Engineer: The target is 2-C-methyl-D-erythritol 4-phosphate cytidylyltransferase from Bacteroidota.

Target sequence: MKKFALIVAGGRGNRMQSAIPKQFIELRDRPLLMHTFEAFLKNDPSFHFILVLPENEMGTWEKLCKTHSFNVKHIVVKGGETRFHSVKNGLAEINEEGIIFIHDGVRPLVSVRTIENCYQTALQKGNALPVMAPSESVREVSGEQNRAVDRTHYFLVQTPQTFRSKLIKTAYTQNYSEKFTDDASVLESTGEKIHLVEGNRENIKITFPEDLIFAKALL

Starting minibinder sequence: MSVLEEIAEELYEIAKEREGSKSRKMKSRVIVAEFSLKNYRAYARKNPGVGGEEIQIEPLFEIIDLAIEYFPADKGRVERLRERLEEYRRQ

The predicted pose of the binder on its target:
Amino acid sequence: MKKFALIVAGGRGNRMQSAIPKQFIELRDRPLLMHTFEAFLKNDPSFHFILVLPENEMGTWEKLCKTHSFNVKHIVVKGGETRFHSVKNGLAEINEEGIIFIHDGVRPLVSVRTIENCYQTALQKGNALPVMAPSESVREVSGEQNRAVDRTHYFLVQTPQTFRSKLIKTAYTQNYSEKFTDDASVLESTGEKIHLVEGNRENIKITFPEDLIFAKALL
Amino acid sequence: MSVLEEIAEELYEIAKEREGSKSRKMKSRVIVAEFSLKNYRAYARKNPGVGGEEIQIEPLFEIIDLAIEYFPADKGRVERLRERLEEYRRQ
Repeated sequence: MKKFALIVAGGRGNRMQSAIPKQFIELRDRPLLMHTFEAFLKNDPSFHFILVLPENEMGTWEKLCKTHSFNVKHIVVKGGETRFHSVKNGLAEINEEGIIFIHDGVRPLVSVRTIENCYQTALQKGNALPVMAPSESVREVSGEQNRAVDRTHYFLVQTPQTFRSKLIKTAYTQNYSEKFTDDASVLESTGEKIHLVEGNRENIKITFPEDLIFAKALL
Repeated sequence: MSVLEEIAEELYEIAKEREGSKSRKMKSRVIVAEFSLKNYRAYARKNPGVGGEEIQIEPLFEIIDLAIEYFPADKGRVERLRERLEEYRRQ
């Protein structure tokens, strides 16, 4: 089936103590976001790309693409008020049957194997959600109380969250709810069963300055 | 055009006079620094008295350091830009 990467980018760089949007921070001599595109191309050079980006960042992205001779074909779509609205905007540009990979633009270290596992499970079962087991003990907190939990019952969610196009597009016709924590939760709310796949440990969301050191070492 | 924007444009022009990966890297950093300055100005207009201008200046110092390393033939030109940026910071 056709593969669509819906890359959601944009937002504040507040945690990095920088005015520079995270996706534009230099990583191995290119904007971080360009590495994220390349990760999907390594899996399949025929990927179709939709990039959702805040309107005020589109001009800068265009200049960076020219400067770096970044010729990967992609559609640029204006972001919305929340991540939900941004994803909905990007999904509106996909009108063919296929497999949609909804991915954070600041996760440049997703592996070829993670992408392939997501594809095969979404093709066979309708969706795939990449996860990692916690490497640390987990505590449940409620007000002033806390307790240990069996961490083997908990998984850390990654992207690309991957779906047959018809299922996820229908799910995004719902009104926004604060209960939606990710794309899988939007689909789950329609009654669909969510299928977990193994992600890769390197597939972190670049959030803090030290994450750039980690990412540079592993590219 | 502000002093910061003038410095950024001159750094871009220095890089533009060169070719190859060093020129590309310099241009890329200036493009991002100019965007960051634009965002800061828009934010500061809505929030009079907000600090953080020094955060906007640091990328320009980093670009200047790279320009001295990458383009030694332009060292005098780039050192004058450093002097202008230092003077701006002291105000």

Analyst: Every structure and binding outcome here is a computed prediction, not a measurement.

Engineer: The binder's Arg24 rests against the target's Thr67 and His68, and its Arg29 forms a salt bridge with target Glu26. If I introduce R24M and R29K, does binding go down?

Analyst: Yes, predicted binding drops sharply, and the mutant has no reliable placement. Lysine keeps the charge but shortens the reach, while methionine removes a charge. Either could matter.

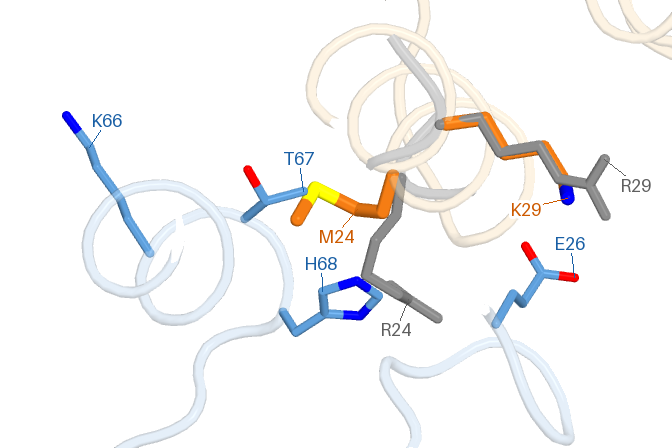
R24M and R29K overlaid on the incumbent's pose, with old side chains gray, new ones orange, and target Glu26, Thr67 and His68 blue. Each close-up shows one of several predicted models, with close polar atoms joined by dashes; some don't hold up in repeat predictions, and the text doesn't count them.

Engineer: Binder Phe35 lies against target Pro21, Asn56, Glu57 and Thr60. Is F35V bad news, together with R24Y beside target Thr67 and His68?

Analyst: Yes, very bad news in the prediction, with no convincing complex. Valine probably cannot span the surface the ring covers, though the tyrosine may also hurt.

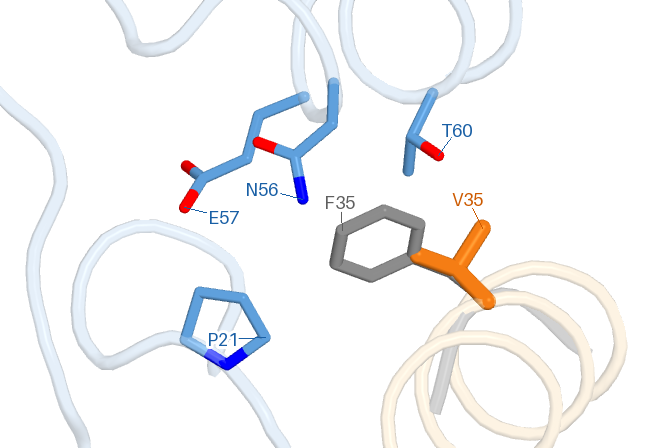
F35V overlaid on the incumbent's pose, near target Pro21, Asn56, Glu57 and Thr60.

Engineer: Binder Lys25 pairs with target Glu26 and Asp29, and binder Ile31 sits against target Lys63 and Leu64. Would K25L with I31L compromise the hold?

Analyst: Yes, the modelled hold suffers badly, and the docking becomes uncertain. Leucine cannot form salt bridges, and at 31 its different branching may fit less well.

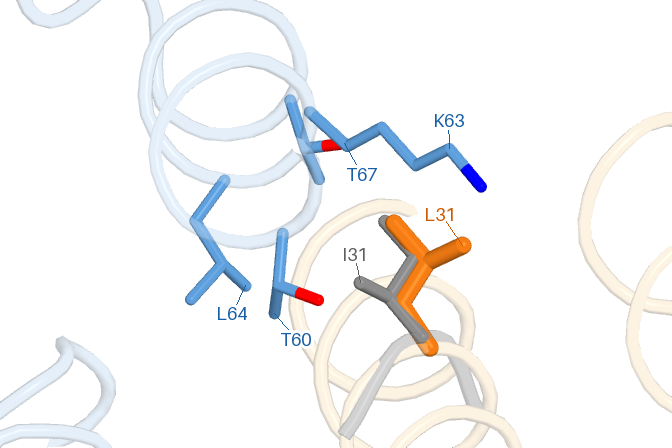
I31L overlaid on the incumbent's pose, near target Lys63 and Leu64.

Engineer: I need a binder at least as good as the incumbent. K25N replaces that bridging lysine, and I55H changes a residue grazing target Gln17 and Ala19. Does this mutant clear the bar?

Analyst: No, it is predicted to fall far short, without a settled pose. Asparagine, short and neutral, probably serves the target's acidic pair poorly, but the histidine's share is unknown.

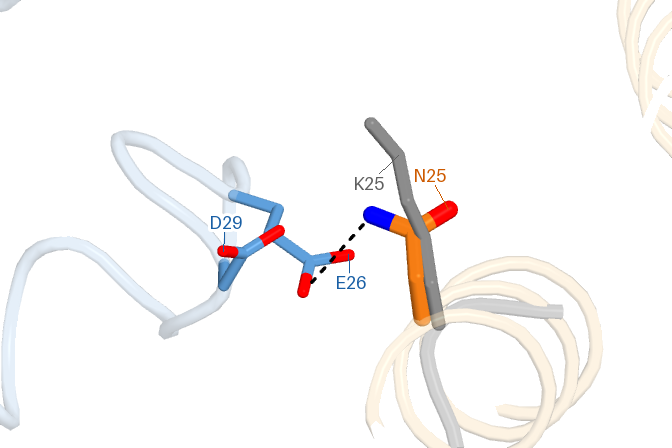
K25N beside target Glu26 and Asp29.

Engineer: Suppose K25Y replaces the bridging lysine, and S36Y a serine brushing target Ala19 and Ile20. Does binding fall?

Analyst: Yes, computed binding falls steeply, and no dependable pose emerges. The lost charge could explain it, as could crowding at 36.

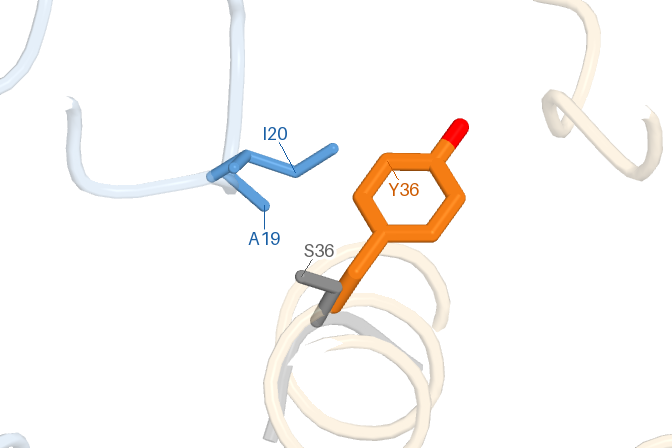
S36Y beside target Ala19 and Ile20.

Engineer: Binder Lys46 and Asn47, where the second helix runs into a loop, make no lasting target contact. Are K46E and N47Y bad news?

Analyst: Yes, predicted binding is far worse, with the placement unresolved. The contacts do not explain this loss.

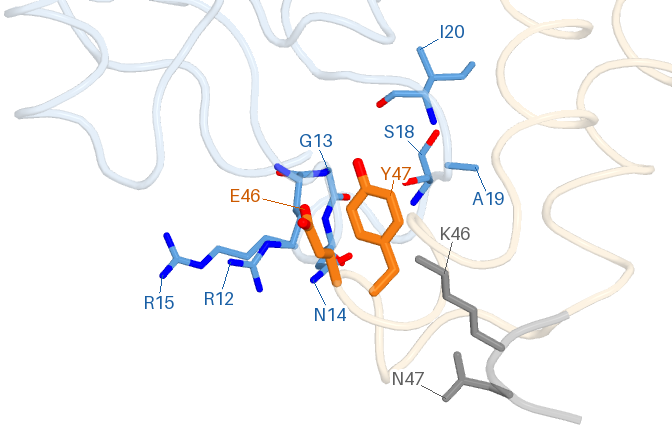
K46E and N47Y overlaid on the incumbent's pose, near target Arg12, Asn14 and Arg15.

Engineer: Would the hold suffer with K25Y, opposite target Glu26 and Asp29, plus K27H, where the lysine just reaches target Thr67?

Analyst: Yes, it is expected to weaken greatly, and no clear binding mode remains. Each mutant lacking binder Lys25 so far fares badly, which suggests its charge matters, though it never changes alone.

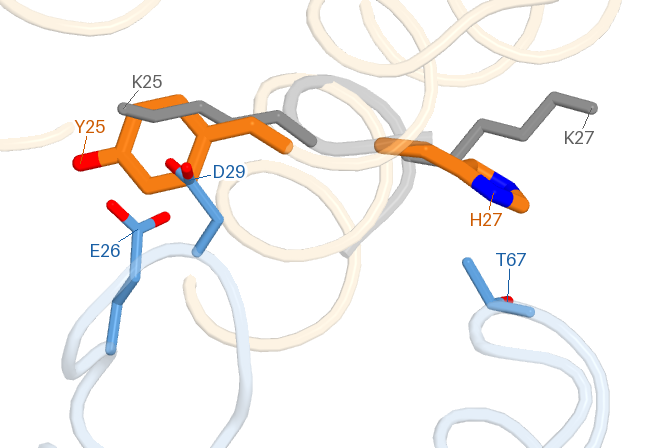
K25Y and K27H overlaid on the incumbent's pose, near target Glu26, Asp29 and Thr67.

Engineer: I31T changes the residue against target Lys63 and Leu64, and N39S one that skims target Asn56. Does this pair at least match the incumbent?

Analyst: No, it ranks far below in the prediction and cannot be placed reliably. Threonine keeps isoleucine's branching but offers less nonpolar surface, which may weaken the packing.

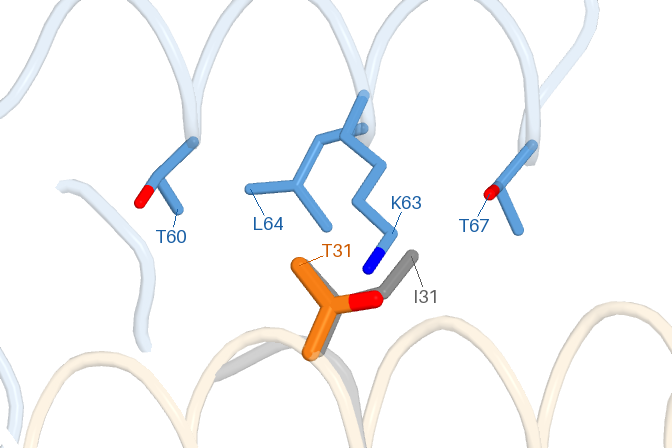
I31T among target Thr60, Lys63, Leu64 and Thr67.

Engineer: F35H swaps the ring lying on target Pro21, Asn56, Glu57 and Thr60, and Q56I replaces a binder glutamine grazing target Ala19. If I introduce both, does binding go down?

Analyst: No, predicted binding goes up greatly, and this becomes the incumbent. Binder His35 still packs against target Pro21, Glu57 and Thr60, and adds a hydrogen bond to Thr60. A polar ring plausibly suits this partly polar patch. Binder Asn39 now touches target Ala19 and hydrogen bonds to its backbone, while binder Val32 shifts from target Ile20 to Pro21. Binder Ile56 has no steady contact, but could help indirectly.

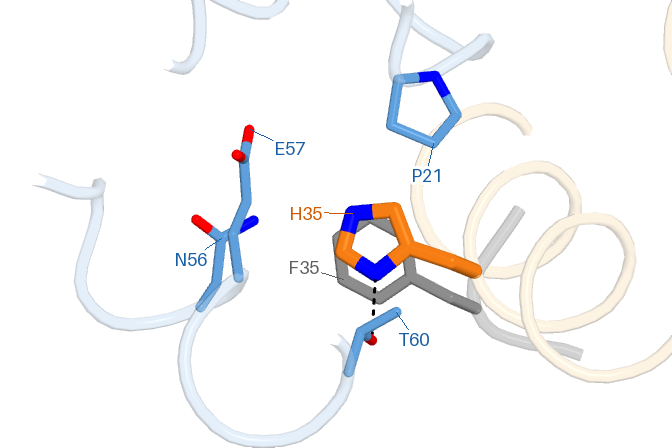
F35H among target Pro21, Asn56, Glu57 and Thr60.

Engineer: On that incumbent, is it bad news to make R24Y, against target Thr67 and His68, with G52A, at a loop glycine brushing target Met16?

Analyst: Yes, the predicted loss is large, with no trustworthy pose. Tyrosine may substitute poorly for a flexible, charged arginine, or alanine may strain the loop.

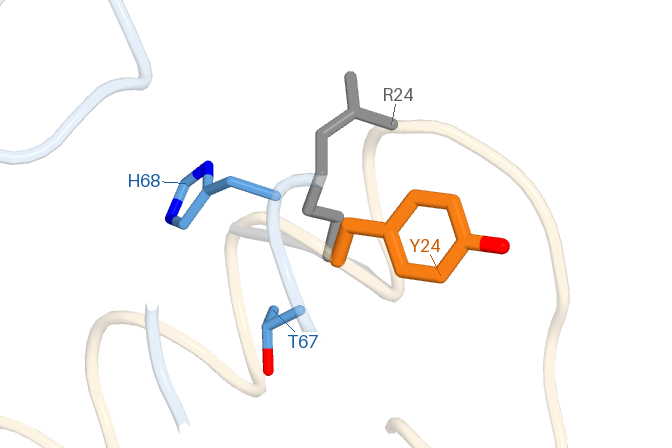
R24Y beside target Thr67 and His68.

Engineer: Binder Arg29 pairs with target Glu26, and binder Val32 nestles among target Pro21, Phe24 and Leu64. Would R29E with V32A loosen the hold?

Analyst: Yes, severely in the model, leaving the docking undefined. Glutamate would put like charges together, and alanine would probably underfill the hydrophobic patch.

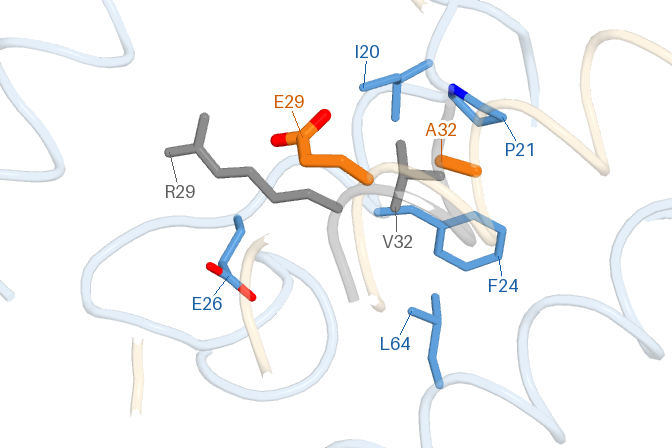
V32A and R29E with target Pro21, Phe24, Glu26 and Leu64.

Engineer: Take R24M, at the contact with target Thr67 and His68, and I31K, at the contact with target Lys63 and Leu64. Does that meet the incumbent's standard?

Analyst: No, the prediction puts it far short, with no credible complex. The new lysine may be repelled by target Lys63, and losing the arginine may add to the cost.

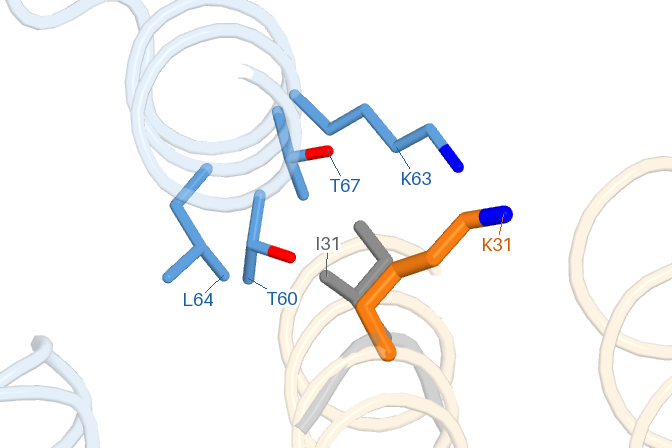
I31K overlaid on the incumbent's pose, near target Lys63 and Leu64.

Engineer: If I make K25N, at the bridges to target Glu26 and Asp29, and V32Y, on the patch around target Phe24, does binding drop?

Analyst: Yes, modelled binding drops a long way, and the pose is uncertain. Tyrosine may be too bulky for valine's space, on top of the missing charge at 25.

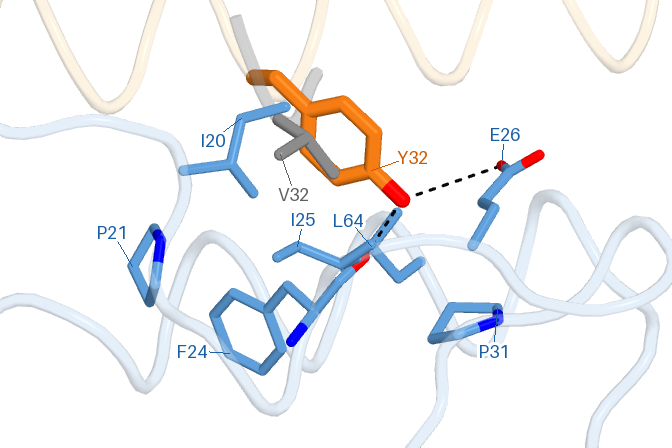
V32Y among target Ile20, Pro21, Phe24 and Leu64.

Engineer: Binder Ser28 touches and hydrogen bonds to target His68. Is S28A bad news alongside I31M, against target Lys63 and Leu64?

Analyst: Yes, very bad news for predicted binding, with no firm placement. Alanine lacks the hydroxyl for that bond, and flexible methionine may pack less snugly than isoleucine.

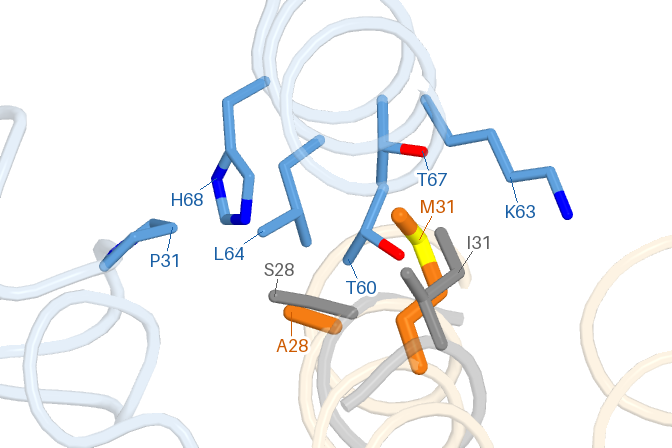
I31M and S28A overlaid on the incumbent's pose, near target Lys63, Leu64 and His68.

Engineer: Would the hold be compromised by V32N, against target Pro21, Phe24 and Leu64, with G51A, at a loop glycine skimming target Met16?

Analyst: Yes, the computed hold is much weaker. Binder Asn32 touches target Ile20 and hydrogen bonds to the backbone of target Phe24, but valine's packing is gone. Binder Lys25 loses target Glu26, and binder Ser28 stops packing against target His68. Although that serine gains a bond to target Glu26, and binder Lys27 meets target Thr67, the new contacts apparently do not repay the losses.

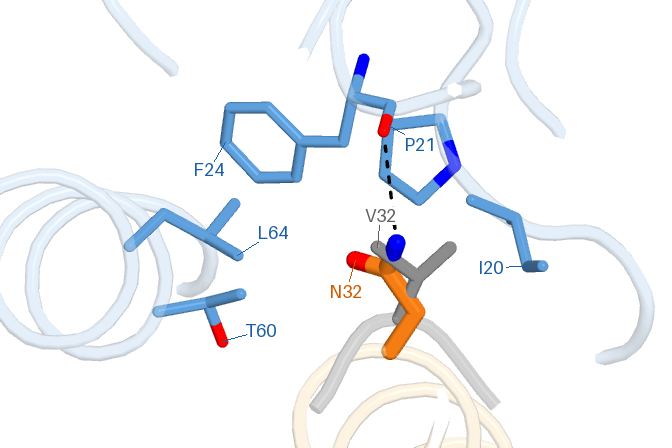
V32N among target Ile20, Pro21, Phe24 and Leu64.

Engineer: H35F reverts the histidine bonded to target Thr60, and S36G removes a side chain lightly touching target Ala19, Ile20 and Pro21. Is this mutant at least as good as the incumbent?

Analyst: No, it is predicted to fall short. Binder Phe35 regains target Asn56 but cannot make the hydrogen bond. Binder Val32 slips back from target Pro21 to Ile20, and binder Asn39 and Tyr40 lose their packing against target Ala19 and Met16, respectively. That supports a role for the histidine, though glycine may also destabilize the helix.

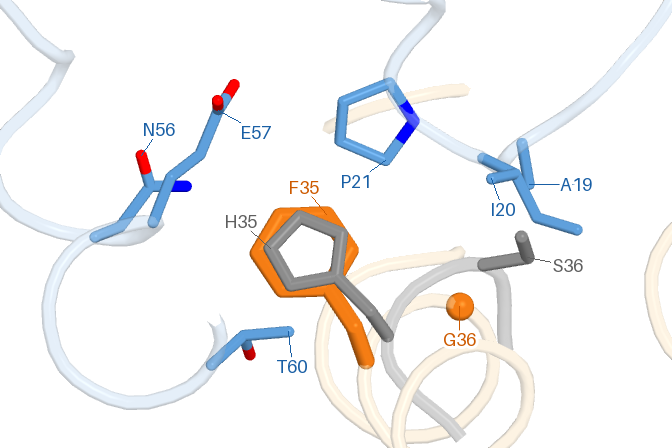
H35F and S36G with target Ala19, Pro21, Asn56 and Thr60.

Engineer: Binder Tyr43 lies against target Asn14, Arg15 and Met16, while binder Leu66 has no regular target contact. If I introduce Y43F and L66Q, does binding go down?

Analyst: No, predicted binding goes up, and both mutations join the incumbent. Binder Phe43 keeps the same partners, so the hydroxyl seems dispensable. Binder Gln66 makes no steady contact, and the bridge from binder Arg29 to target Glu26 disappears. These contacts do not explain the gain or show which mutation earns it.

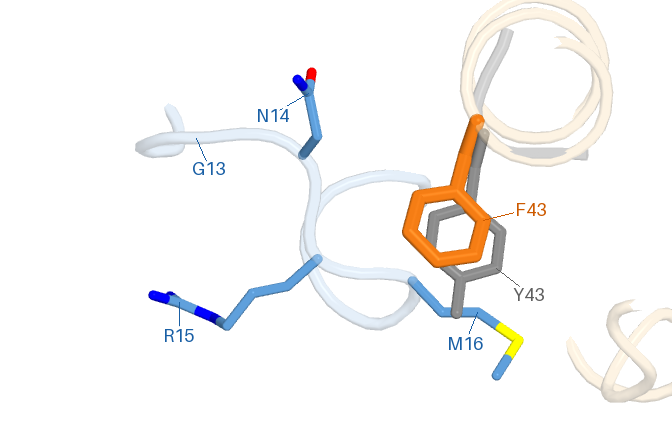
Y43F beside target Gly13, Asn14, Arg15 and Met16.

Engineer: In this new background, are H35F and S36G bad news, again changing the histidine bonded to target Thr60 and the serine near target Ala19?

Analyst: Yes, and here the predicted loss is large. The phenylalanine again touches target Asn56 without bonding to Thr60, and binder Val32 returns to target Ile20. Binder Asn39 loses its packing against target Ala19, and binder Phe43 loses target Asn14. The repeated pattern suggests this pair changes how the helix sits along the target's loop.

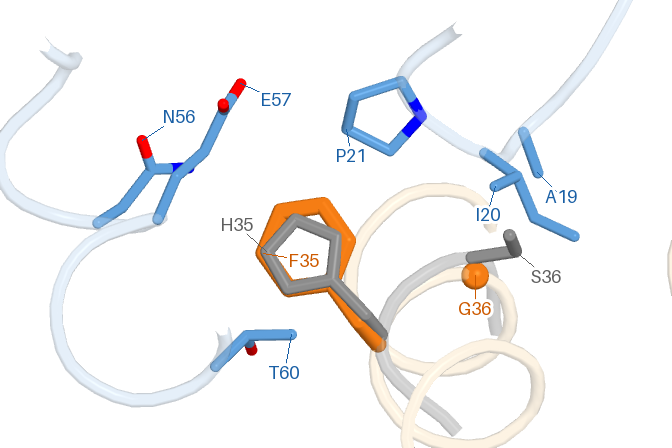
H35F and S36G among target Ala19, Ile20, Pro21, Asn56, Glu57 and Thr60.

Engineer: Which design is best overall?

Analyst: The incumbent carrying F35H, Y43F, Q56I and L66Q, predicted to bind far better than the start, with a confidently modelled interface.

Its sequence: MSVLEEIAEELYEIAKEREGSKSRKMKSRVIVAEHSLKNYRAFARKNPGVGGEEIIIEPLFEIIDQAIEYFPADKGRVERLRERLEEYRRQ

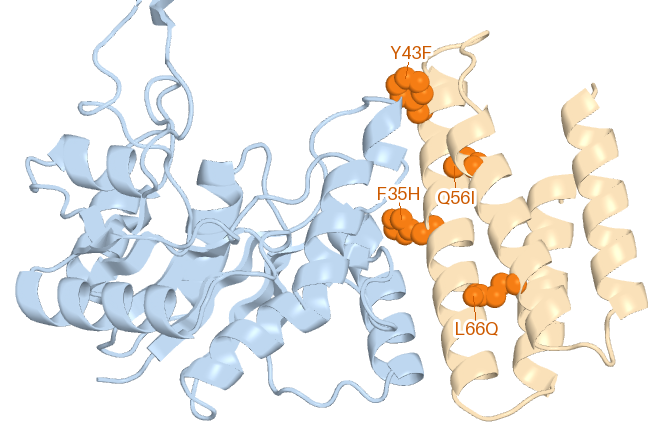
The final complex, with the target pale blue, the binder pale orange, and side chains that differ from the start as orange spheres.

Engineer: What does this target want from a binder?

Analyst: The predictions favor an interface carried by the binder's second helix. At its center are branched hydrophobic side chains: binder Ile31 against target Lys63 and Leu64, and binder Val32 against target Pro21, Phe24 and Leu64. At one end, the binder's long Arg24 lies along target Thr67 and His68, its positive Lys25 meets target Glu26 and Asp29, and its small Ser28 hydrogen bonds to target His68.

Toward the other end, they favor the polar ring of binder His35 at target Thr60, the amide of binder Asn39 bonding to target Asn56 and the Ala19 backbone, and the aromatic binder Phe43 against target Asn14, Arg15 and Met16. Binder Val50 and Ile55 add nonpolar packing around that methionine.

They disfavor mutants that remove the positive charge at binder position 24 or 25, alter the size, shape or polarity at 31 or 32, or pair phenylalanine at 35 with glycine at 36. Since the mutations all come in pairs, each single-position preference remains an inference.